Interviewer: The target is small ubiquitin-related modifier 2 (SUMO2): MADEKPKEGVKTENNDHINLKVAGQDGSVVQFKIKRHTPLSKLMKAYCERQGLSMRQIRFRFDGQPINETDTPAQLEMEDEDTIDVFQQQTGGVY

The starting binder is a nanobody: EVQLVESGGGLVKPGGSLRLSCAASGRALSDFVMAWFRQAPGKEREFVSAISDDGITYYADSVKGRFTISRDNAKNSLYLQMNSLRAEDTAVYYCAASDLFIGDGSEYAFDYWGQGTLVTVSS

Backbone model:
Amino acid sequence: MADEKPKEGVKTENNDHINLKVAGQDGSVVQFKIKRHTPLSKLMKAYCERQGLSMRQIRFRFDGQPINETDTPAQLEMEDEDTIDVFQQQTGGVY
Amino acid sequence: EVQLVESGGGLVKPGGSLRLSCAASGRALSDFVMAWFRQAPGKEREFVSAISDDGITYYADSVKGRFTISRDNAKNSLYLQMNSLRAEDTAVYYCAASDLFIGDGSEYAFDYWGQGTLVTVSS
Repeated sequence: MADEKPKEGVKTENNDHINLKVAGQDGSVVQFKIKRHTPLSKLMKAYCERQGLSMRQIRFRFDGQPINETDTPAQLEMEDEDTIDVFQQQTGGVY
Repeated sequence: EVQLVESGGGLVKPGGSLRLSCAASGRALSDFVMAWFRQAPGKEREFVSAISDDGITYYADSVKGRFTISRDNAKNSLYLQMNSLRAEDTAVYYCAASDLFIGDGSEYAFDYWGQGTLVTVSS
């Protein structure tokens, strides 16, 4: 059910910032304002630096799907106040 | 690439006013969230104020009502009007720019930084 047309307007007109929430499994929420065409890797890196975490320790998902380094809010059709979920990787064990 | 240069710092008495400027080159300021940070001697750098590309402004609680952030897109410049200055406002003030803003004003969101301008508030 993901075939709904985009709202009216040109996607490039929506280069303005949108607000996103990054939700950790511990119940924490960090709010971001990011341009629709800025790679989400920038958000993910900033989140890790703020939280004191390594990119190797966690994974980011939107609508249950992994976020790739080159994905942008526009490409994933994110809207204002959408949530990115953060999950811990298994650590200290066997790969 | 963008370069940022602050100016307007100096010595001012408590209760006085000062206006800081930040000139940008390389890219238009209107493309960024722009911010002011400050760092007092021996302290960590702290958020002062920001203005987003759509004009929404943000202020640290310690400066609300006394400081006003603004930009002039035609001059590609960012400003900070500082009124009712106090000794605790003494710091090096930095201009910063990014495509990203974290709601608590975290410096980790900002990619481009100026070299700073010193503001001293003293009798």

How does it sit?

Designer: Every structure and binding effect here is computed, not measured. Numbering runs sequentially along each chain, without an antibody scheme.

The binder's CDR3 loop lies along a target strand, making backbone hydrogen bonds with target Gln31, Lys33 and Lys35. Binder Leu100 and Ile102 reach between that strand and a helix, while binder Asp104 and Asp111 pair with the helix's positive charges. CDR1 and CDR2 meet the target around its His17 and Lys35.

Interviewer: The first step pairs Asp53→Tyr in CDR2 with Leu100→Trp in CDR3. The aspartate hydrogen-bonds to target His17; the leucine nestles against target Phe32, Ile34, Lys42 and Leu43. Is the effect on affinity positive, negative or null?

Designer: Strongly negative in the prediction, with no reliable pose. Tryptophan may be too bulky, but either replacement could be responsible. The starting design remains the parent, the best so far, on which each step builds.

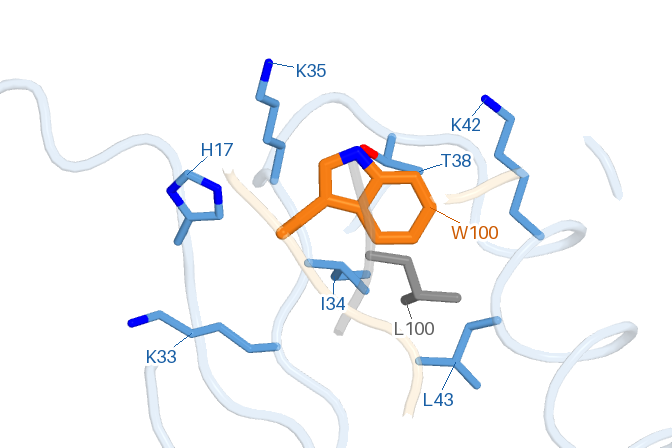
Leu100→Trp near target Ile34, Lys42 and Leu43, with the old side chain gray, the new one orange and target residues blue. Each close-up shows one of several predicted models, with close polar atoms joined by dashes; some don't hold up in repeat predictions, and the text doesn't count them.

Interviewer: In CDR3, Asp99 touches target Lys35 and Thr38, and Tyr108 rests on target Glu49 and Arg50. Should Asp99→Ser with Tyr108→Glu go into affinity maturation?

Designer: No, the pair is predicted to undermine binding badly. Its placement is uncertain, though glutamate may be repelled by target Glu49.

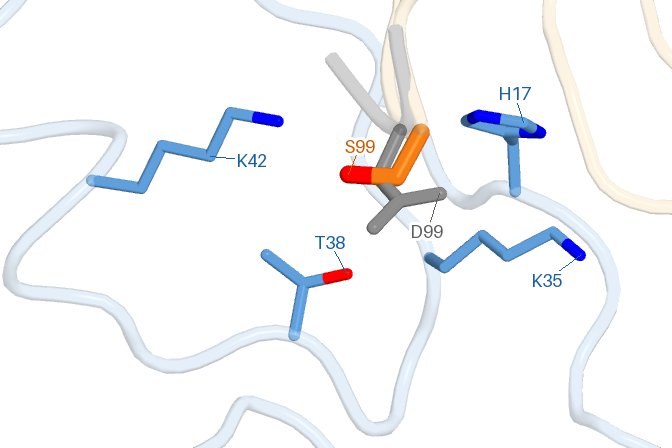
Asp99→Ser, overlaid on the parent's pose, near target Lys35 and Thr38.

Interviewer: CDR1's Asp31 has a backbone hydrogen bond with target Lys35, and CDR3's Ser98 hydrogen-bonds to target Lys42. Is Asp31→Gln with Ser98→Tyr enhancing, neutral or detrimental?

Designer: Highly detrimental to modelled affinity. No dependable pose emerges; tyrosine might crowd the helix, but its effect isn't isolated.

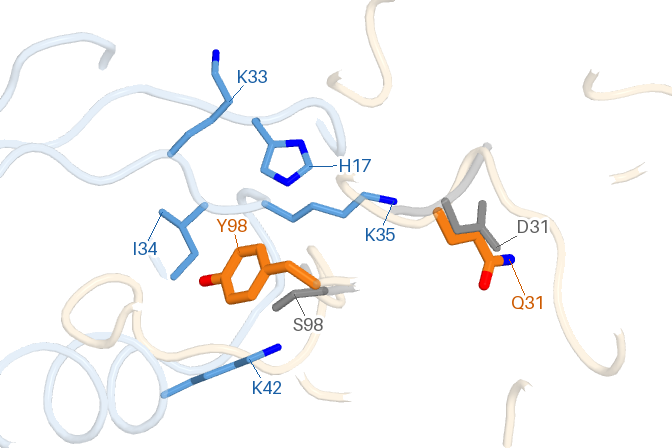
Asp31→Gln and Ser98→Tyr, overlaid on the parent's pose, near target Lys35 and Lys42.

Interviewer: Tyr108→Leu alone replaces the ring lying against target Glu49 and Arg50. Does it lose affinity?

Designer: Yes, predicted affinity falls, and the pose becomes uncertain. A flat ring probably covers those long side chains better than a branched leucine.

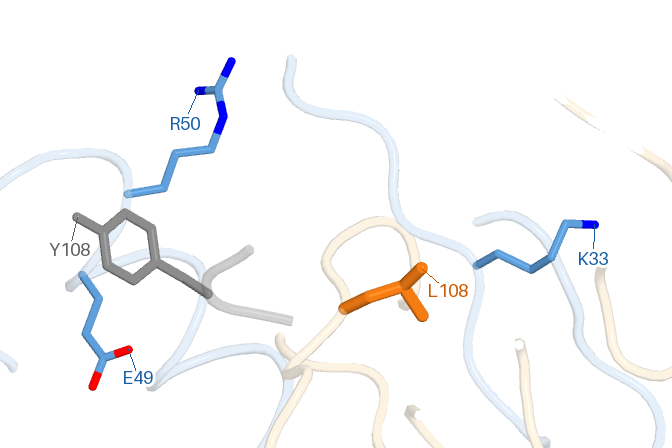
Tyr108→Leu, overlaid on the parent's pose, near target Glu49 and Arg50.

Interviewer: Leu100→Val with Tyr108→Asp changes both that ring and the leucine between strand and helix. Is this a stronger binder?

Designer: No, it's predicted to be much weaker, with no clear placement. Valine may fall short of target Phe32 and Leu43, while aspartate trades the ring's surface for a charge.

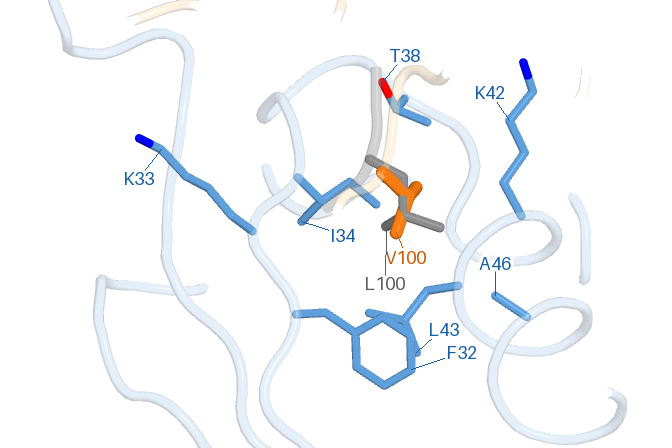
Leu100→Val near target Phe32, Ile34 and Leu43.

Interviewer: CDR2's Ser52 grazes target Lys33, and CDR3's Asp111 forms a salt bridge with target Lys42. How does Ser52→Gln with Asp111→Glu change binding?

Designer: It leaves predicted binding about as is, so the parent stays. Gln52 lies against target Lys33 and hydrogen-bonds to it, but Glu111 only brushes target Lys42. The binder shifts, losing Asp53's packing on target His17 and hydrogen bonds from Ser98 and Asp99. Gains and losses plausibly cancel.

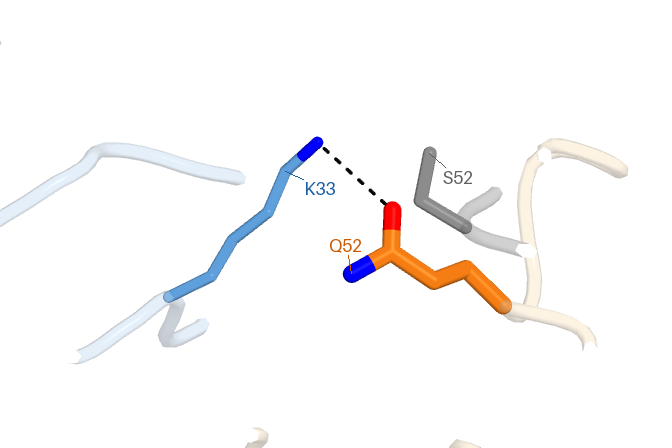
Ser52→Gln beside target Lys33.

Interviewer: Asp111→Gly removes the side chain bridging to target Lys42. Positive, negative or null?

Designer: Negative for computed affinity. The pose is unresolved, but losing the charge pair is a likely cause.

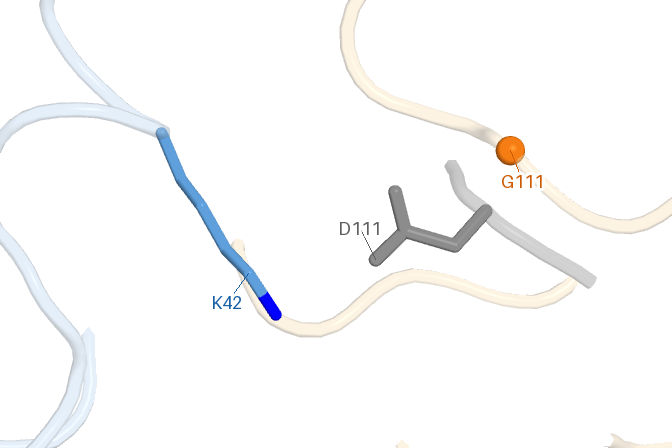
Asp111→Gly beside target Lys42.

Interviewer: Asp111→Lys reverses the charge facing target Lys42. Should it go forward?

Designer: No, it's expected to undermine binding severely. There is no trustworthy pose, though repulsion between lysines would explain why it fares worse than glycine.

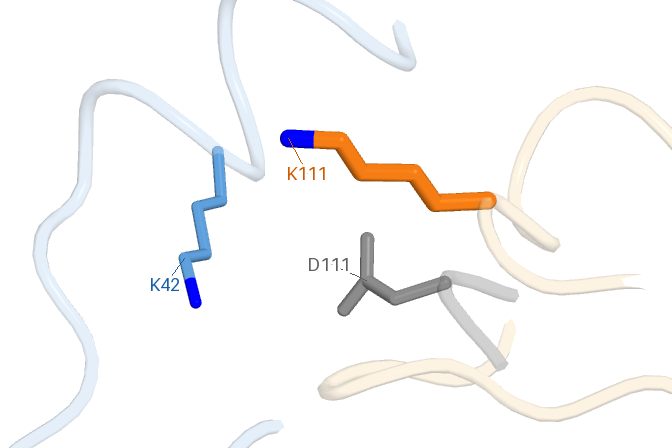
Asp111→Lys beside target Lys42.

Interviewer: Binder Leu100 and Ile102 both touch target Phe32, with the isoleucine also meeting target Arg50. How would you classify Leu100→Val with Ile102→Ser?

Designer: Detrimental, by prediction, and without a settled pose. Both replacements shrink the loop's hydrophobic surface, which may loosen its fit.

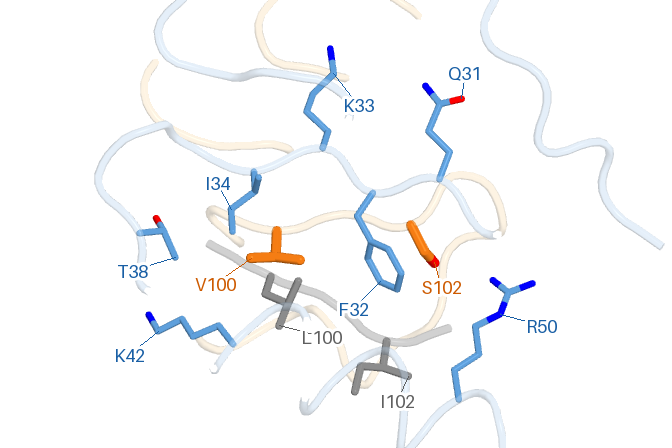
Leu100→Val and Ile102→Ser near target Phe32, Ile34 and Arg50.

Interviewer: Binder Asp104 forms a salt bridge with target Arg50, which binder Tyr108 also touches. Does Asp104→Trp with Tyr108→Pro lose affinity?

Designer: Yes, the predicted loss is large. New contacts are uncertain, but the acid and the tyrosine ring are gone, and proline may distort CDR3.

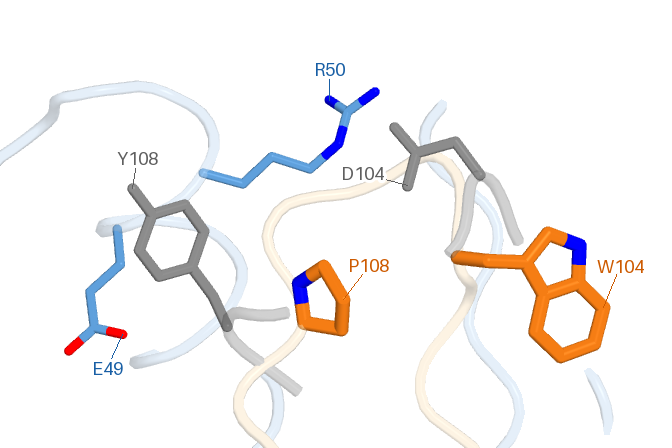
Asp104→Trp and Tyr108→Pro, overlaid on the parent's pose, near target Glu49 and Arg50.

Interviewer: CDR1's Val33 touches target His17, and CDR3's Gly103 pairs backbones with target Gln31. Does Val33→Thr with Gly103→Leu make a stronger binder?

Designer: Yes, much stronger in the prediction, and it becomes the parent. Leu103 keeps the backbone bond and lays its side chain across target Gln31, Phe32 and Lys33, while Thr33 makes no lasting contact. Binder Asp54 gains a salt bridge to target Lys33, though binder Asp99 loses its backbone bond with target Lys35. The added packing is a plausible explanation, but neither replacement appears alone.

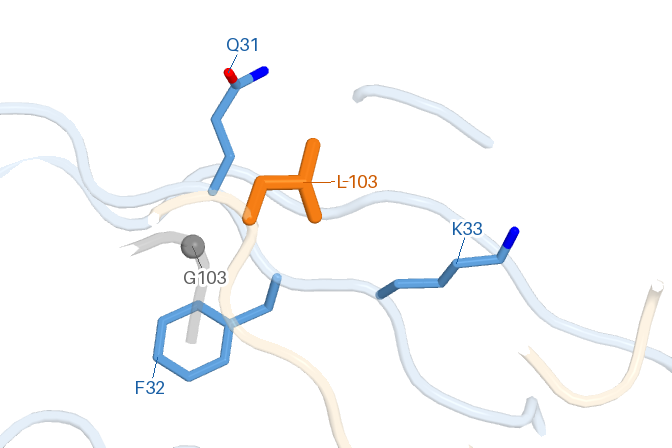
Gly103→Leu near target Gln31, Phe32 and Lys33.

Interviewer: In this parent, CDR2's Asp54 touches target His17 as well as bridging to target Lys33, and binder Ser98 has no stable contact. What does Asp54→Trp with Ser98→Asp do?

Designer: It sharply erodes modelled binding. Trp54 leans on the same target residues, and Asp98 bridges to target Lys42. However, binder Ser52, Leu100 and Leu103 lose packing on target Lys33, Lys42 and Phe32, respectively. The new salt bridge apparently cannot make up for the old one and the disturbed packing.

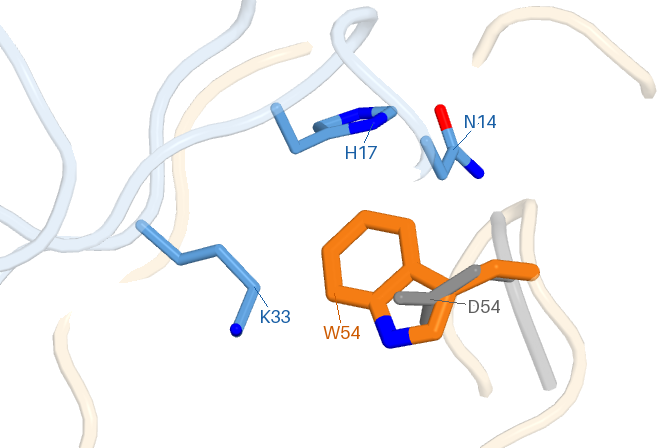
Asp54→Trp near target Asn14, His17 and Lys33.

Interviewer: Binder Leu100 still sits between strand and helix, while Asp111 lacks a steady partner in this parent. Is Leu100→Asp with Asp111→Glu positive, negative or null?

Designer: Very negative, as computed, with no credible pose. Burying a charge beside target Phe32 and Ile34 is probably costly, although glutamate may contribute.

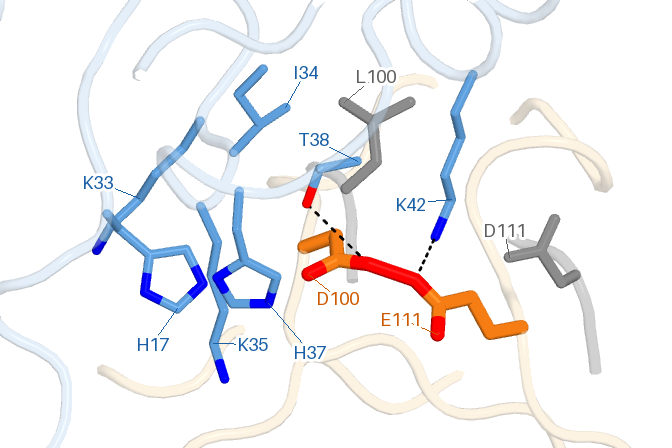
Leu100→Asp and Asp111→Glu near target Ile34, Thr38 and Lys42.

Interviewer: Ile102→Leu moves a branch in the side chain touching target Phe32 and Arg50. Should it be carried forward?

Designer: No, predicted binding suffers greatly. Leu102 keeps those partners and adds target Val30. Binder Tyr58 gains a hydrogen bond to target Lys33, while binder Ser106 stops resting on target Arg50. These contacts don't explain so large a drop.

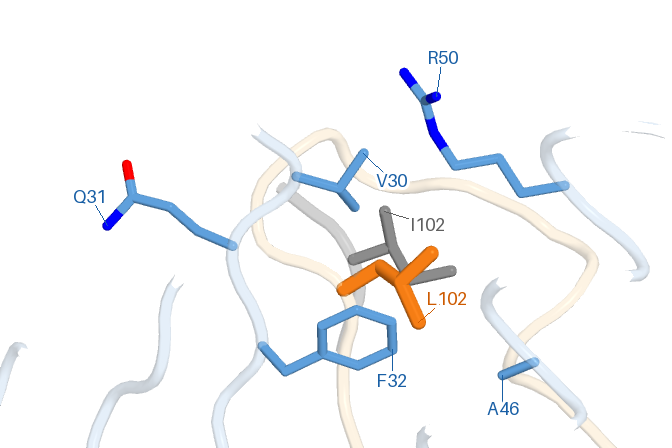
Ile102→Leu near target Val30, Phe32 and Arg50.

Interviewer: Ser98→Leu changes a CDR3 residue with no consistent contact in the parent. Enhancing, neutral or detrimental?

Designer: Severely detrimental to expected affinity, and the binder can't be placed reliably. Every replacement tried here is larger than serine, so space or loop shape may be limiting.

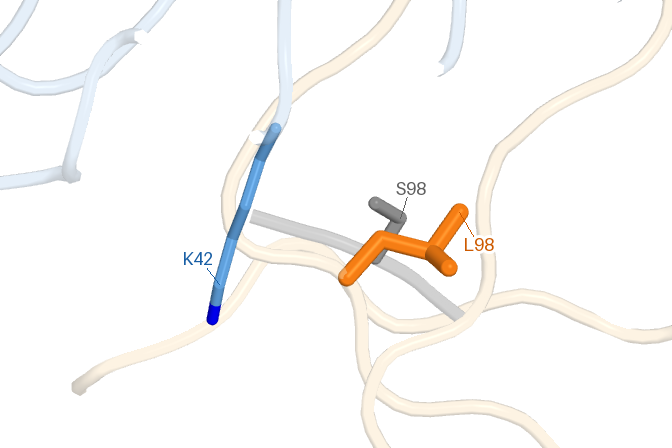
Ser98→Leu beside target Lys42.

Interviewer: Asp31→Tyr changes the CDR1 residue with a backbone hydrogen bond to target Lys35. Is affinity lost?

Designer: No, it gains predicted affinity and becomes the parent. Tyr31 keeps the bond and also lies against that lysine, whose hydrocarbon stem likely suits an aromatic ring. Binder Asp54 adds a hydrogen bond to target His17, and binder Asp99 settles against target Thr38.

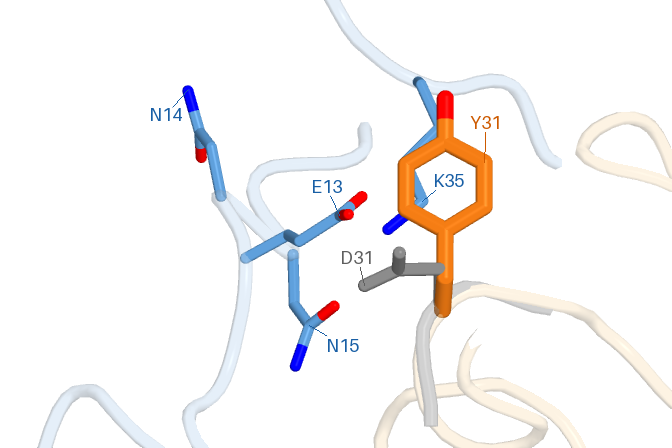
Asp31→Tyr, with the old binder overlaid on the new pose, near target Asn14, Asn15 and Lys35.

Interviewer: Asp104→Tyr replaces the CDR3 acid paired with target Arg50. Is that a stronger binder?

Designer: No, far weaker by prediction, with an uncertain pose. Both aromatic replacements here accompany large losses, suggesting that the arginine favors an opposite charge.

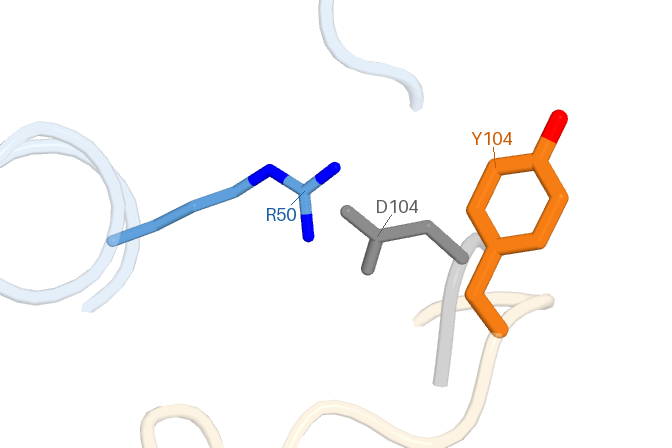
Asp104→Tyr beside target Arg50.

Interviewer: Binder Leu100 contacts target Phe32, Ile34, Lys42 and Leu43, and binder Phe101 pairs backbones with target Lys33. How does Leu100→Phe with Phe101→Asp change binding?

Designer: It greatly erodes computed binding and leaves no convincing pose. Phenylalanine may overfill the leucine's space, or aspartate may unsettle the strand pairing.

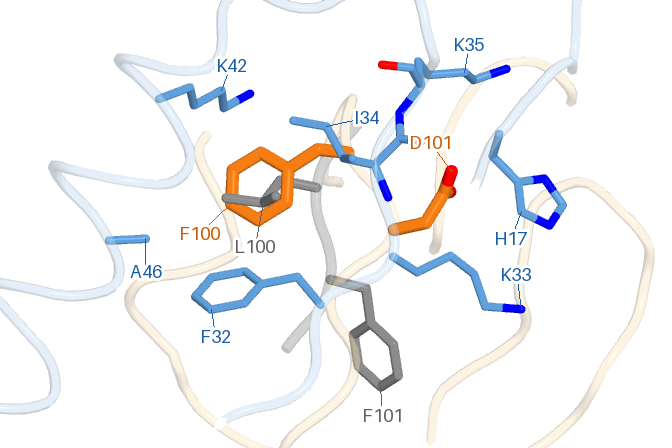
Leu100→Phe and Phe101→Asp, overlaid on the parent's pose, near target Phe32, Lys33 and Ile34.

Interviewer: Which design comes out best overall?

Designer: The one carrying Asp31→Tyr, Val33→Thr and Gly103→Leu. It has a confidently modelled interface and is predicted to bind far better than the start.

Its sequence is: EVQLVESGGGLVKPGGSLRLSCAASGRALSYFTMAWFRQAPGKEREFVSAISDDGITYYADSVKGRFTISRDNAKNSLYLQMNSLRAEDTAVYYCAASDLFILDGSEYAFDYWGQGTLVTVSS

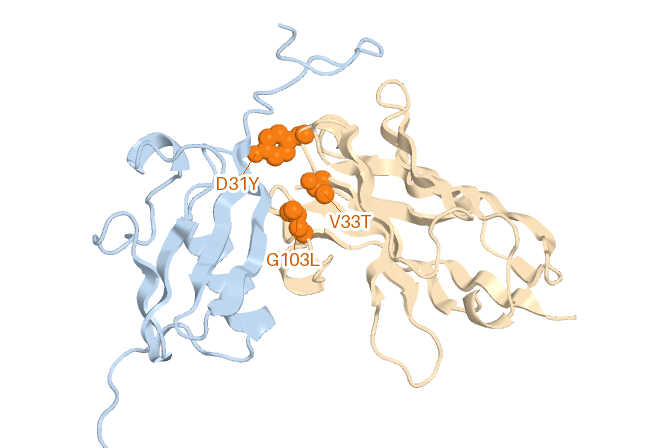
The final complex, with the target pale blue, the binder pale orange and the side chains that differ from the start as orange spheres.

Interviewer: What does this target want from a binder?

Designer: The predictions favor a CDR3 that pairs its backbone with target Gln31 and Lys33 and surrounds target Phe32 with aliphatic side chains: Leu100, Ile102 and Leu103. They favor rings at binder Tyr31, against target Lys35, and Tyr108, against target Glu49 and Arg50. Both improving steps add packing while keeping the replaced residue's backbone hydrogen bond.

Around that core, acids suit this positively charged surface. In the final model, binder Asp53 pairs with target Lys35, Asp54 with target Lys33, Asp99 and Asp111 with target Lys42, and Asp104 with target Arg50.

The predictions disfavor enlarging binder Ser98, removing the charge at 104 or 111, losing the ring at 108, and even exchanging Ile102 for leucine. Every variant replacing Leu100 also fares worse, though always alongside another change, so leucine remains the best-supported choice there.